Designing a minibinder against elongation factor Ts

The target is elongation factor Ts from the Patescibacteria group.

Target sequence: MATIDQIKELREATGISISECKKALEEAEGNSEKARELLKKWGKEVAEKKQAREVGEGVVASYLHSTGKLGALVDVRCETDFVARSPEFKVLCHELALQVASMNPQNTEEFLSQPYVKDPSYQVRDLVNTYIARLGENIVVKQFSRLEI

Starting binder, 64 residues: QKIFTKKEIKARALKIGKLWAKIQAKKNGIKVKDIPKKDFRKVVRMMISIYTSERAFFIKLRNQ

Folding the sequences together gives this model.
Amino acid sequence: MATIDQIKELREATGISISECKKALEEAEGNSEKARELLKKWGKEVAEKKQAREVGEGVVASYLHSTGKLGALVDVRCETDFVARSPEFKVLCHELALQVASMNPQNTEEFLSQPYVKDPSYQVRDLVNTYIARLGENIVVKQFSRLEI
Amino acid sequence: QKIFTKKEIKARALKIGKLWAKIQAKKNGIKVKDIPKKDFRKVVRMMISIYTSERAFFIKLRNQ
Repeated sequence: MATIDQIKELREATGISISECKKALEEAEGNSEKARELLKKWGKEVAEKKQAREVGEGVVASYLHSTGKLGALVDVRCETDFVARSPEFKVLCHELALQVASMNPQNTEEFLSQPYVKDPSYQVRDLVNTYIARLGENIVVKQFSRLEI
Repeated sequence: QKIFTKKEIKARALKIGKLWAKIQAKKNGIKVKDIPKKDFRKVVRMMISIYTSERAFFIKLRNQ
């Protein structure tokens, strides 16, 4: 049985709605690790259905570390201006820029395969897939840059 | 969003540093033990600094 604390913890870790976290925990019979795997699976299934859709909108997001000696930019695309302006999309883009700064990927395939620094049980692609499922639009990481001095 | 303690930040930074070392070893065709200890420590310090900065971000969101 899912507890309130389990649901809150899963939501804090994933950013997914309380309703979907509750469903995942209930199907996982209260096992938080199985619930995380279910949420990844569901996000992947939705993302696969959307992966061919054209992306004409998006943002360039930045992370500049407080030392001033490390920064990253990430070009993240989605389908509509409505999603591009949403708080949820902006959170994703911040996390992607922070991930580039943290793990210094050399290309997009490497980037998407990296362990996500805030939850290494997820790959970066799993994080993106979660947002595709939540926002209902295709999302693509087109390019990124990182500077370190 | 979760507020991480200083101990949790250090533990997470160490875990990420170990993952970073595995990735670097594979990219460069060397063993993990051959990653310079100085480079490993630099990455761990960087991740502590990044996680500390993100801790303040989560505090700001909670106060909105």

All structures and binding effects here are model predictions, and experiments might show something different.

Round 1. The starting design is the current lead. Mutation I50F replaces an isoleucine on binder helix 2 that rests against target H65 and L98. The calculation disfavors the change, and I50 stays. The variant cannot be placed on the target with confidence, so its contacts are unknown. A rigid aromatic ring may fit this space less well than isoleucine does.

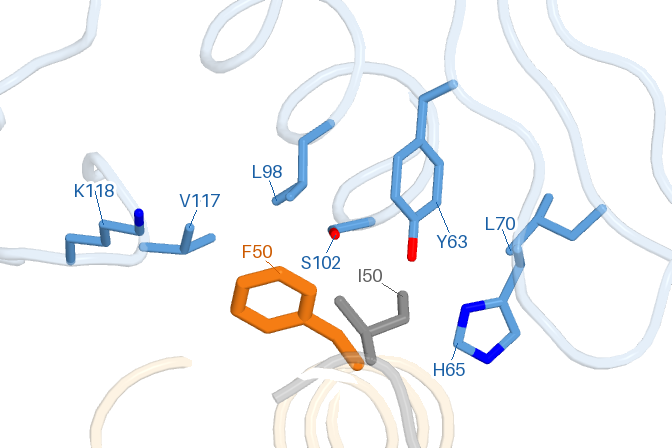
I50F near target H65, L98 and S102, with the old side chain in gray, the new one in orange and target residues in blue. Each close-up shows one of several predicted models, with close polar atoms joined by dashes; the description keeps to bonds found in a majority of the models.

Round 2. I50N puts a polar amide in place of the same isoleucine, beside target H65 and L98. This is expected to hurt greatly and is dropped. Again no reliable bound structure emerges. Asparagine probably gives up hydrophobic contact while burying polar atoms that would otherwise bond to water.

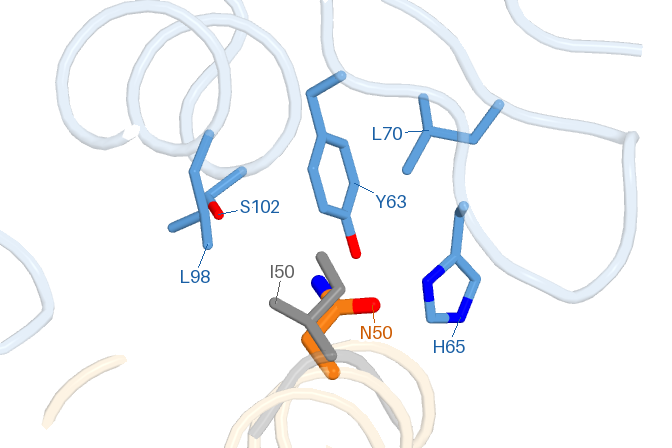
I50N laid onto the earlier design's pose, with target H65, L70 and L98.

Round 3. S53N enlarges a helix 2 serine that only grazes target Y63 and H65. Predicted binding is essentially unchanged, and the current lead keeps serine. The asparagine forms a hydrogen bond to target Y63, but such a bond may gain little when it merely replaces bonds to water.

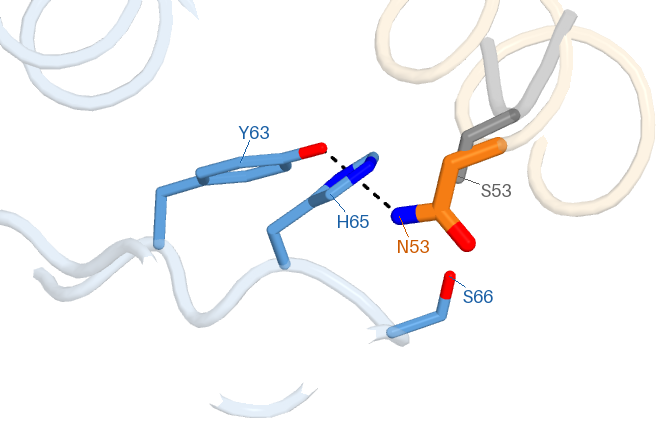
S53N with target Y63, H65 and S66.

Round 4. M47R introduces a charge on helix 2, where methionine lies against target S102 and V117. The mutation is strongly disfavored by the calculation, so M47 remains. The model finds no dependable arrangement for the complex. Both side chains are long and flexible, which suggests that the difficulty is burying a charge against a partly nonpolar surface.

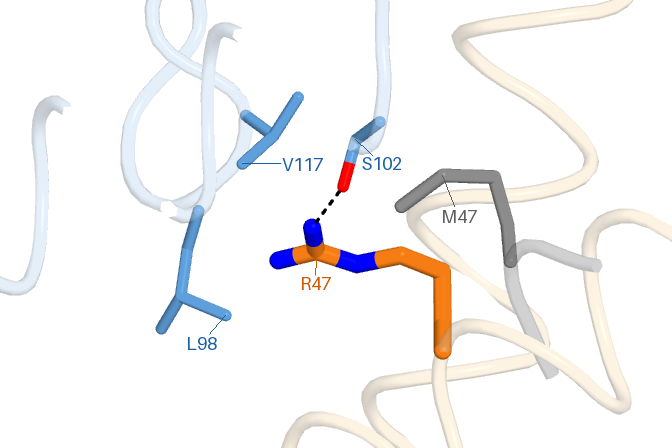
M47R with target L98, S102 and V117.

Round 5. I50Y places tyrosine at the binder position that contacts target H65 and L98. It is expected to hurt badly and is set aside, with its binding geometry unresolved. Taken together, the three replacements suggest that this site suits a moderately sized aliphatic side chain and tolerates neither aromatic bulk nor polarity well. Tyrosine brings both.

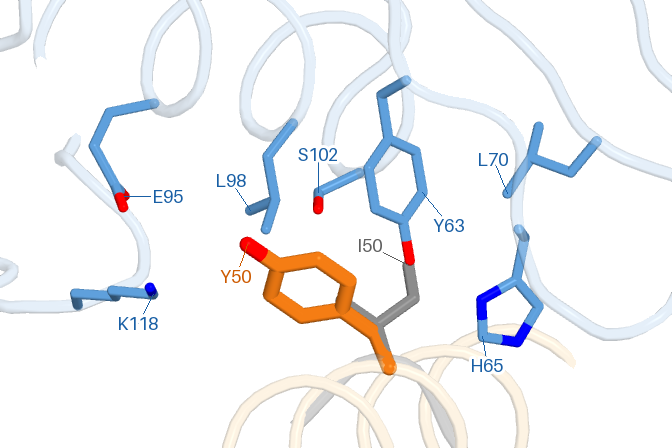
I50Y overlaid on the earlier design's pose, with target Y63, H65 and L98.

Round 6. On binder helix 1, L19M changes a leucine that sits against target P115 and P120. The calculation is indifferent, and L19 stays. Methionine touches the same two prolines, so either nonpolar side chain seems able to cover them. Elsewhere, binder K42 gains a salt bridge to target E148, without a net predicted benefit.

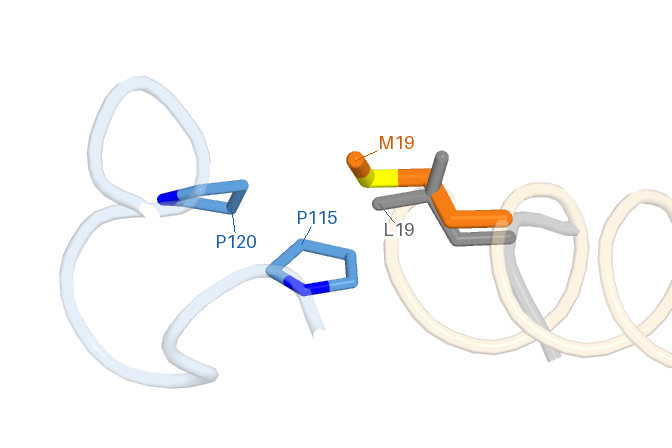
L19M with target P115 and P120.

Round 7. I16V and K27R are made together on helix 1, where I16 contacts target V117 and K27 forms a salt bridge with target E110. The pair is favored by the calculation, and this variant becomes the current lead. The smaller V16 still reaches target V117, while R27 keeps the salt bridge and also leans on target Q106. Binder W20 now meets target M103, and binder K42 pairs with target E148. The binder may settle a little differently on the surface, but this round cannot say which mutation is responsible.

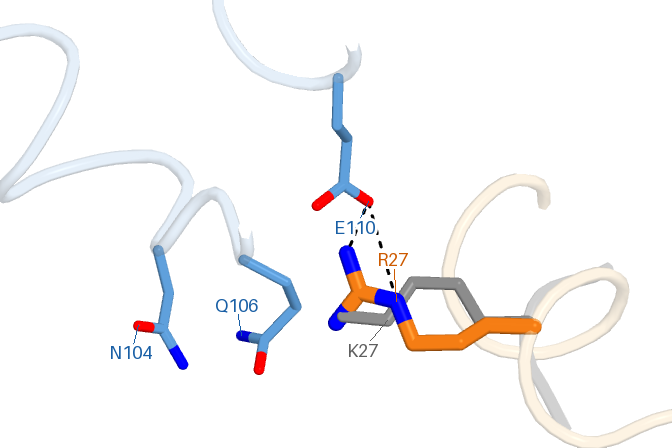
K27R with target N104, Q106 and E110.

Round 8. R12K and S49H alter one residue on each helix. Binder R12 donates a hydrogen bond to the backbone of target K118 and touches target P120, while binder S49 hydrogen-bonds to target H65. The combination is expected to hurt, and neither mutation is kept. K12 retains the backbone bond but loses the proline contact. H49 lies against target H65 and S66, with its hydrogen bond now going to S66. Binder R27 gains a bond to the backbone of target N104, and binder I50 loses contact with target S102. The lost packing may outweigh the gains, though the effects of the two mutations cannot be separated.

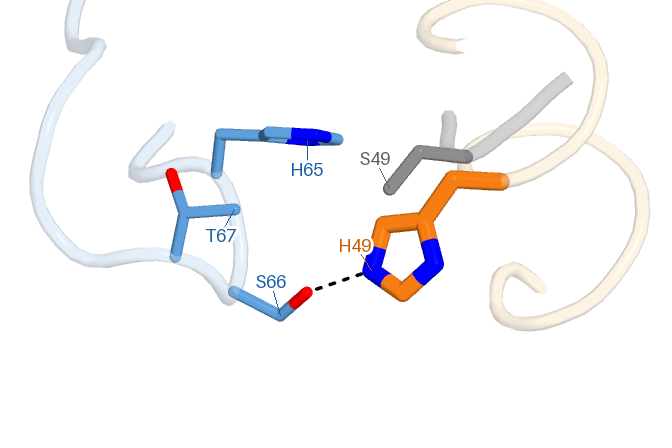
S49H with target H65, S66 and T67.

Round 9. I23Y replaces a helix 1 isoleucine in light contact with target M103, E110 and P115. The calculation disfavors it, so I23 is retained. Tyrosine presses against target E110 and hydrogen-bonds to it, and these added contacts do not explain the result. One possibility is that the ring crowds a glutamate already paired with binder R27.

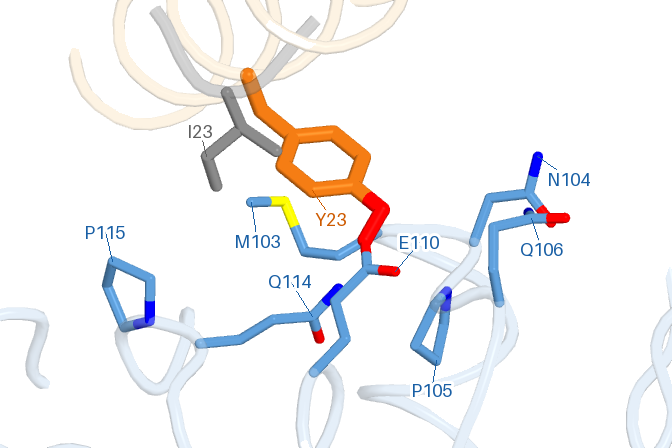
I23Y with target M103, E110 and P115.

Round 10. R27N substitutes a short, neutral side chain for the helix 1 arginine that touches target Q106 and pairs with target E110. A large loss in binding is predicted, and the current lead stands. Asparagine only brushes E110, and a new contact between binder F57 and target H94 does not compensate. Position 27 probably needs both length and positive charge to engage the glutamate.

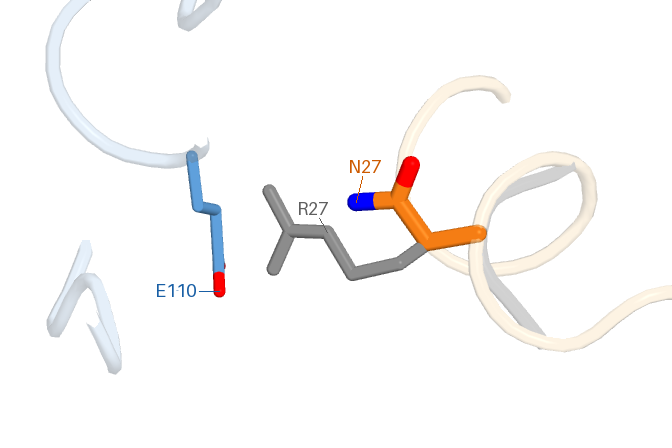
R27N and target E110, with the old binder laid onto the new pose.

Round 11. E54Y changes a helix 2 glutamate that hydrogen-bonds to target H94, rests on target L98 and K118, and forms a salt bridge with that lysine. It also lies near the like charge of target E95. The calculation strongly disfavors tyrosine, and E54 stays. No trustworthy complex is obtained. The glutamate's polar interactions probably outweigh any repulsion from E95, and the ring may also be too bulky.

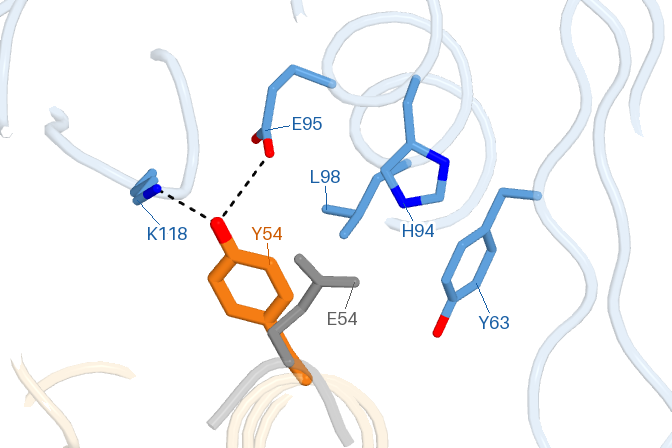
E54Y with target H94, E95, L98 and K118.

Round 12. Y51I replaces a helix 2 tyrosine that lies against target V117 and hydrogen-bonds to its backbone. The mutation is expected to hurt and is not carried forward. Isoleucine makes no lasting contact with the target. It lacks the hydroxyl needed for the backbone bond and is probably too short to preserve the packing.

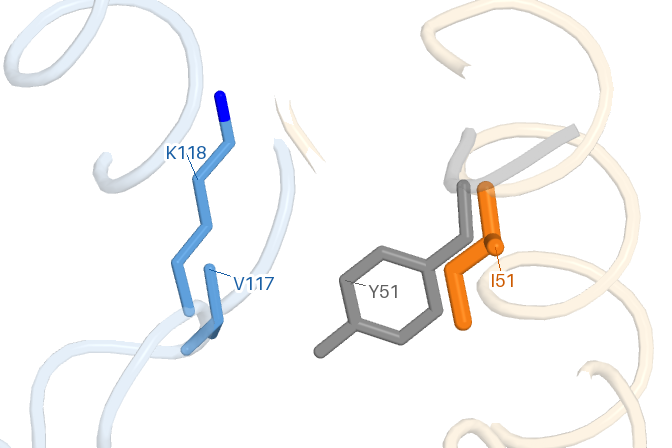
Y51I with target V117 and K118.

Round 13. F57R exchanges a helix 2 phenylalanine that has no stable target contact in the current lead. The calculation strongly favors it, and the variant becomes the current lead. Arginine lies against target H94 and hydrogen-bonds to it, while binder I23 now settles onto target P115. A long side chain with hydrogen-bond donors at its tip seems to engage the histidine well enough to offset the nearby positive charge of target K118.

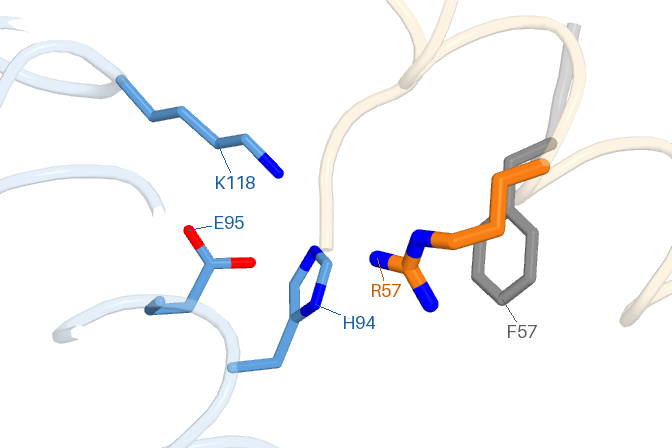
F57R with target H94, E95 and K118.

Round 14. F58L changes the next phenylalanine on helix 2, which also lacks a consistent target contact. It is expected to help and joins the current lead. Leucine makes only glancing contact with target K118, too little to explain the gain. The smaller side chain may let neighboring residues sit more comfortably.

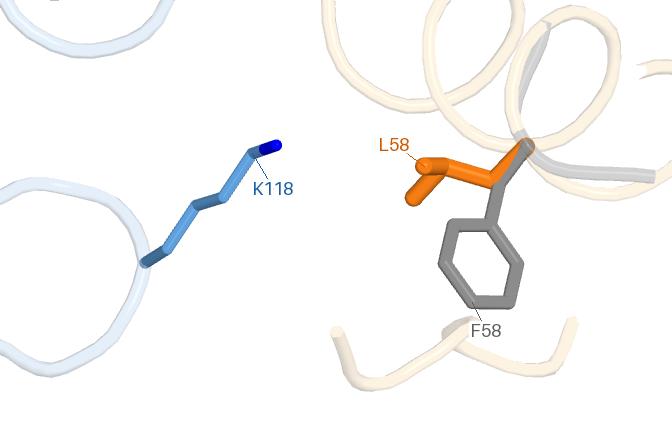
F58L with target K118.

Round 15. R57V puts a short, branched side chain in place of the binder arginine that touches and hydrogen-bonds to target H94. This is heavily disfavored by the calculation, so R57 remains. Valine has no persistent target contact, just as phenylalanine had none. That both nonpolar residues fall well behind arginine supports the inference that engaging H94 is what matters here.

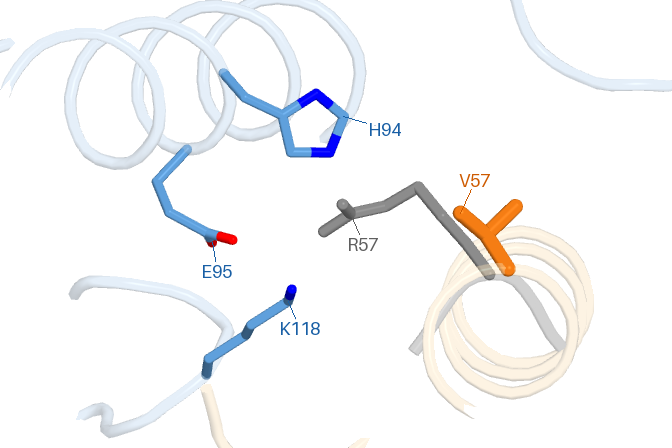
R57V with target H94, E95 and K118.

Round 16. R27K restores lysine on helix 1, where arginine contacts target Q106 and forms the salt bridge to target E110. The predicted effect is neutral, and the current lead keeps arginine. Lysine holds the salt bridge without the Q106 contact. Set beside R27N, this points to the charge pair as the important interaction. It also suggests that I16V contributes to the gain in round 7, although the binder now differs at other positions.

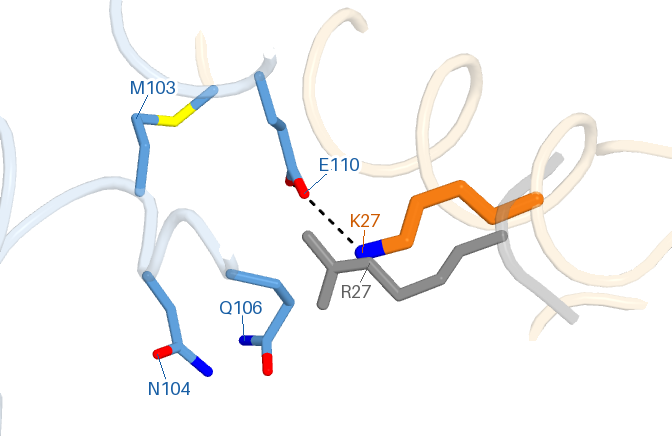
R27K with target Q106 and E110.

Round 17. M46L replaces a helix 2 methionine that rests on target L70 and S102. The calculation finds little difference, and M46 stays. Leucine keeps the L70 contact and loses the one with S102, which suggests that nonpolar contact with the target leucine is enough at this position.

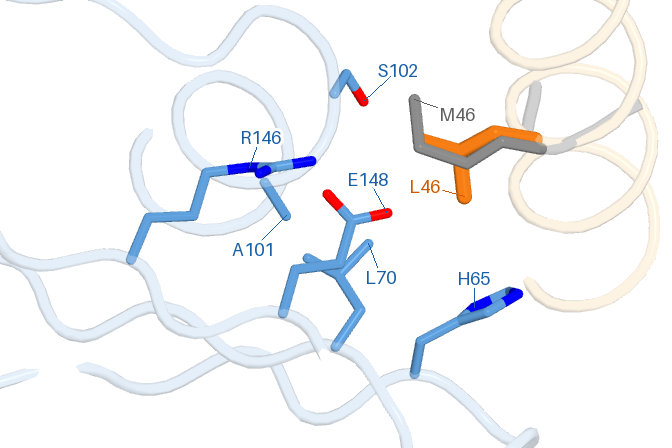
M46L with target H65, L70 and S102.

The best design overall is the current lead from round 14. It carries I16V, K27R, F57R and F58L, has a confidently modelled interface, and is strongly favored over the starting design by the calculation.

Final binder: QKIFTKKEIKARALKVGKLWAKIQAKRNGIKVKDIPKKDFRKVVRMMISIYTSERARLIKLRNQ

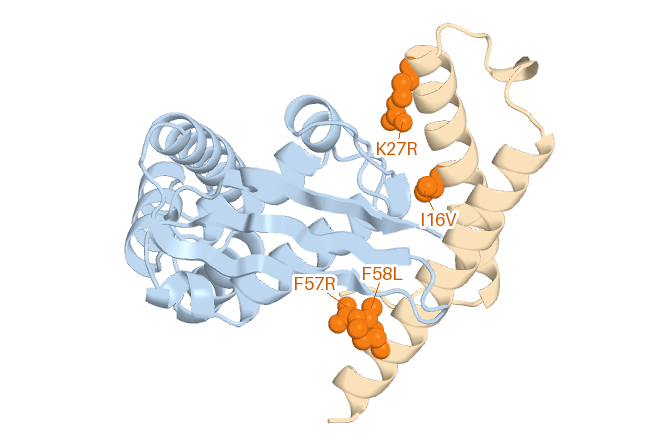
The final complex, with the target in pale blue, the binder in pale orange and the side chains that differ from the start as orange spheres.

Against this target, the predictions favor a nonpolar center on binder helix 2, with M46, M47 and I50 covering target H65, L70, L98, S102 and V117. Position 50 prefers isoleucine to the aromatic and polar residues tried, and position 47 prefers methionine to arginine. Position 46 accepts methionine or leucine.

Around that center, the predictions favor polar side chains that reach specific partners: binder Y51 for the backbone of target V117, binder E54 for target H94 and K118, and binder R57 for target H94. Leucine is preferred to phenylalanine at binder position 58, for reasons the contacts leave open, while position 53 takes serine or asparagine.

On binder helix 1, they favor a long, positive side chain at position 27, either arginine or lysine, to pair with target E110. Valine at 16 and leucine or methionine at 19 cover the target loop bearing P115, V117 and P120. Binder R12 and S49 are preferred to lysine and histidine, though these are compared only as a pair.

The calculation argues against adding aromatic bulk or polarity at binder position 50, placing arginine at 47, shortening the side chains at 27, 51 or 57, and putting tyrosine at 23 or 54. An extra hydrogen bond does not by itself improve predicted binding, and a nearby like charge is not reason enough to remove a residue that is otherwise well paired.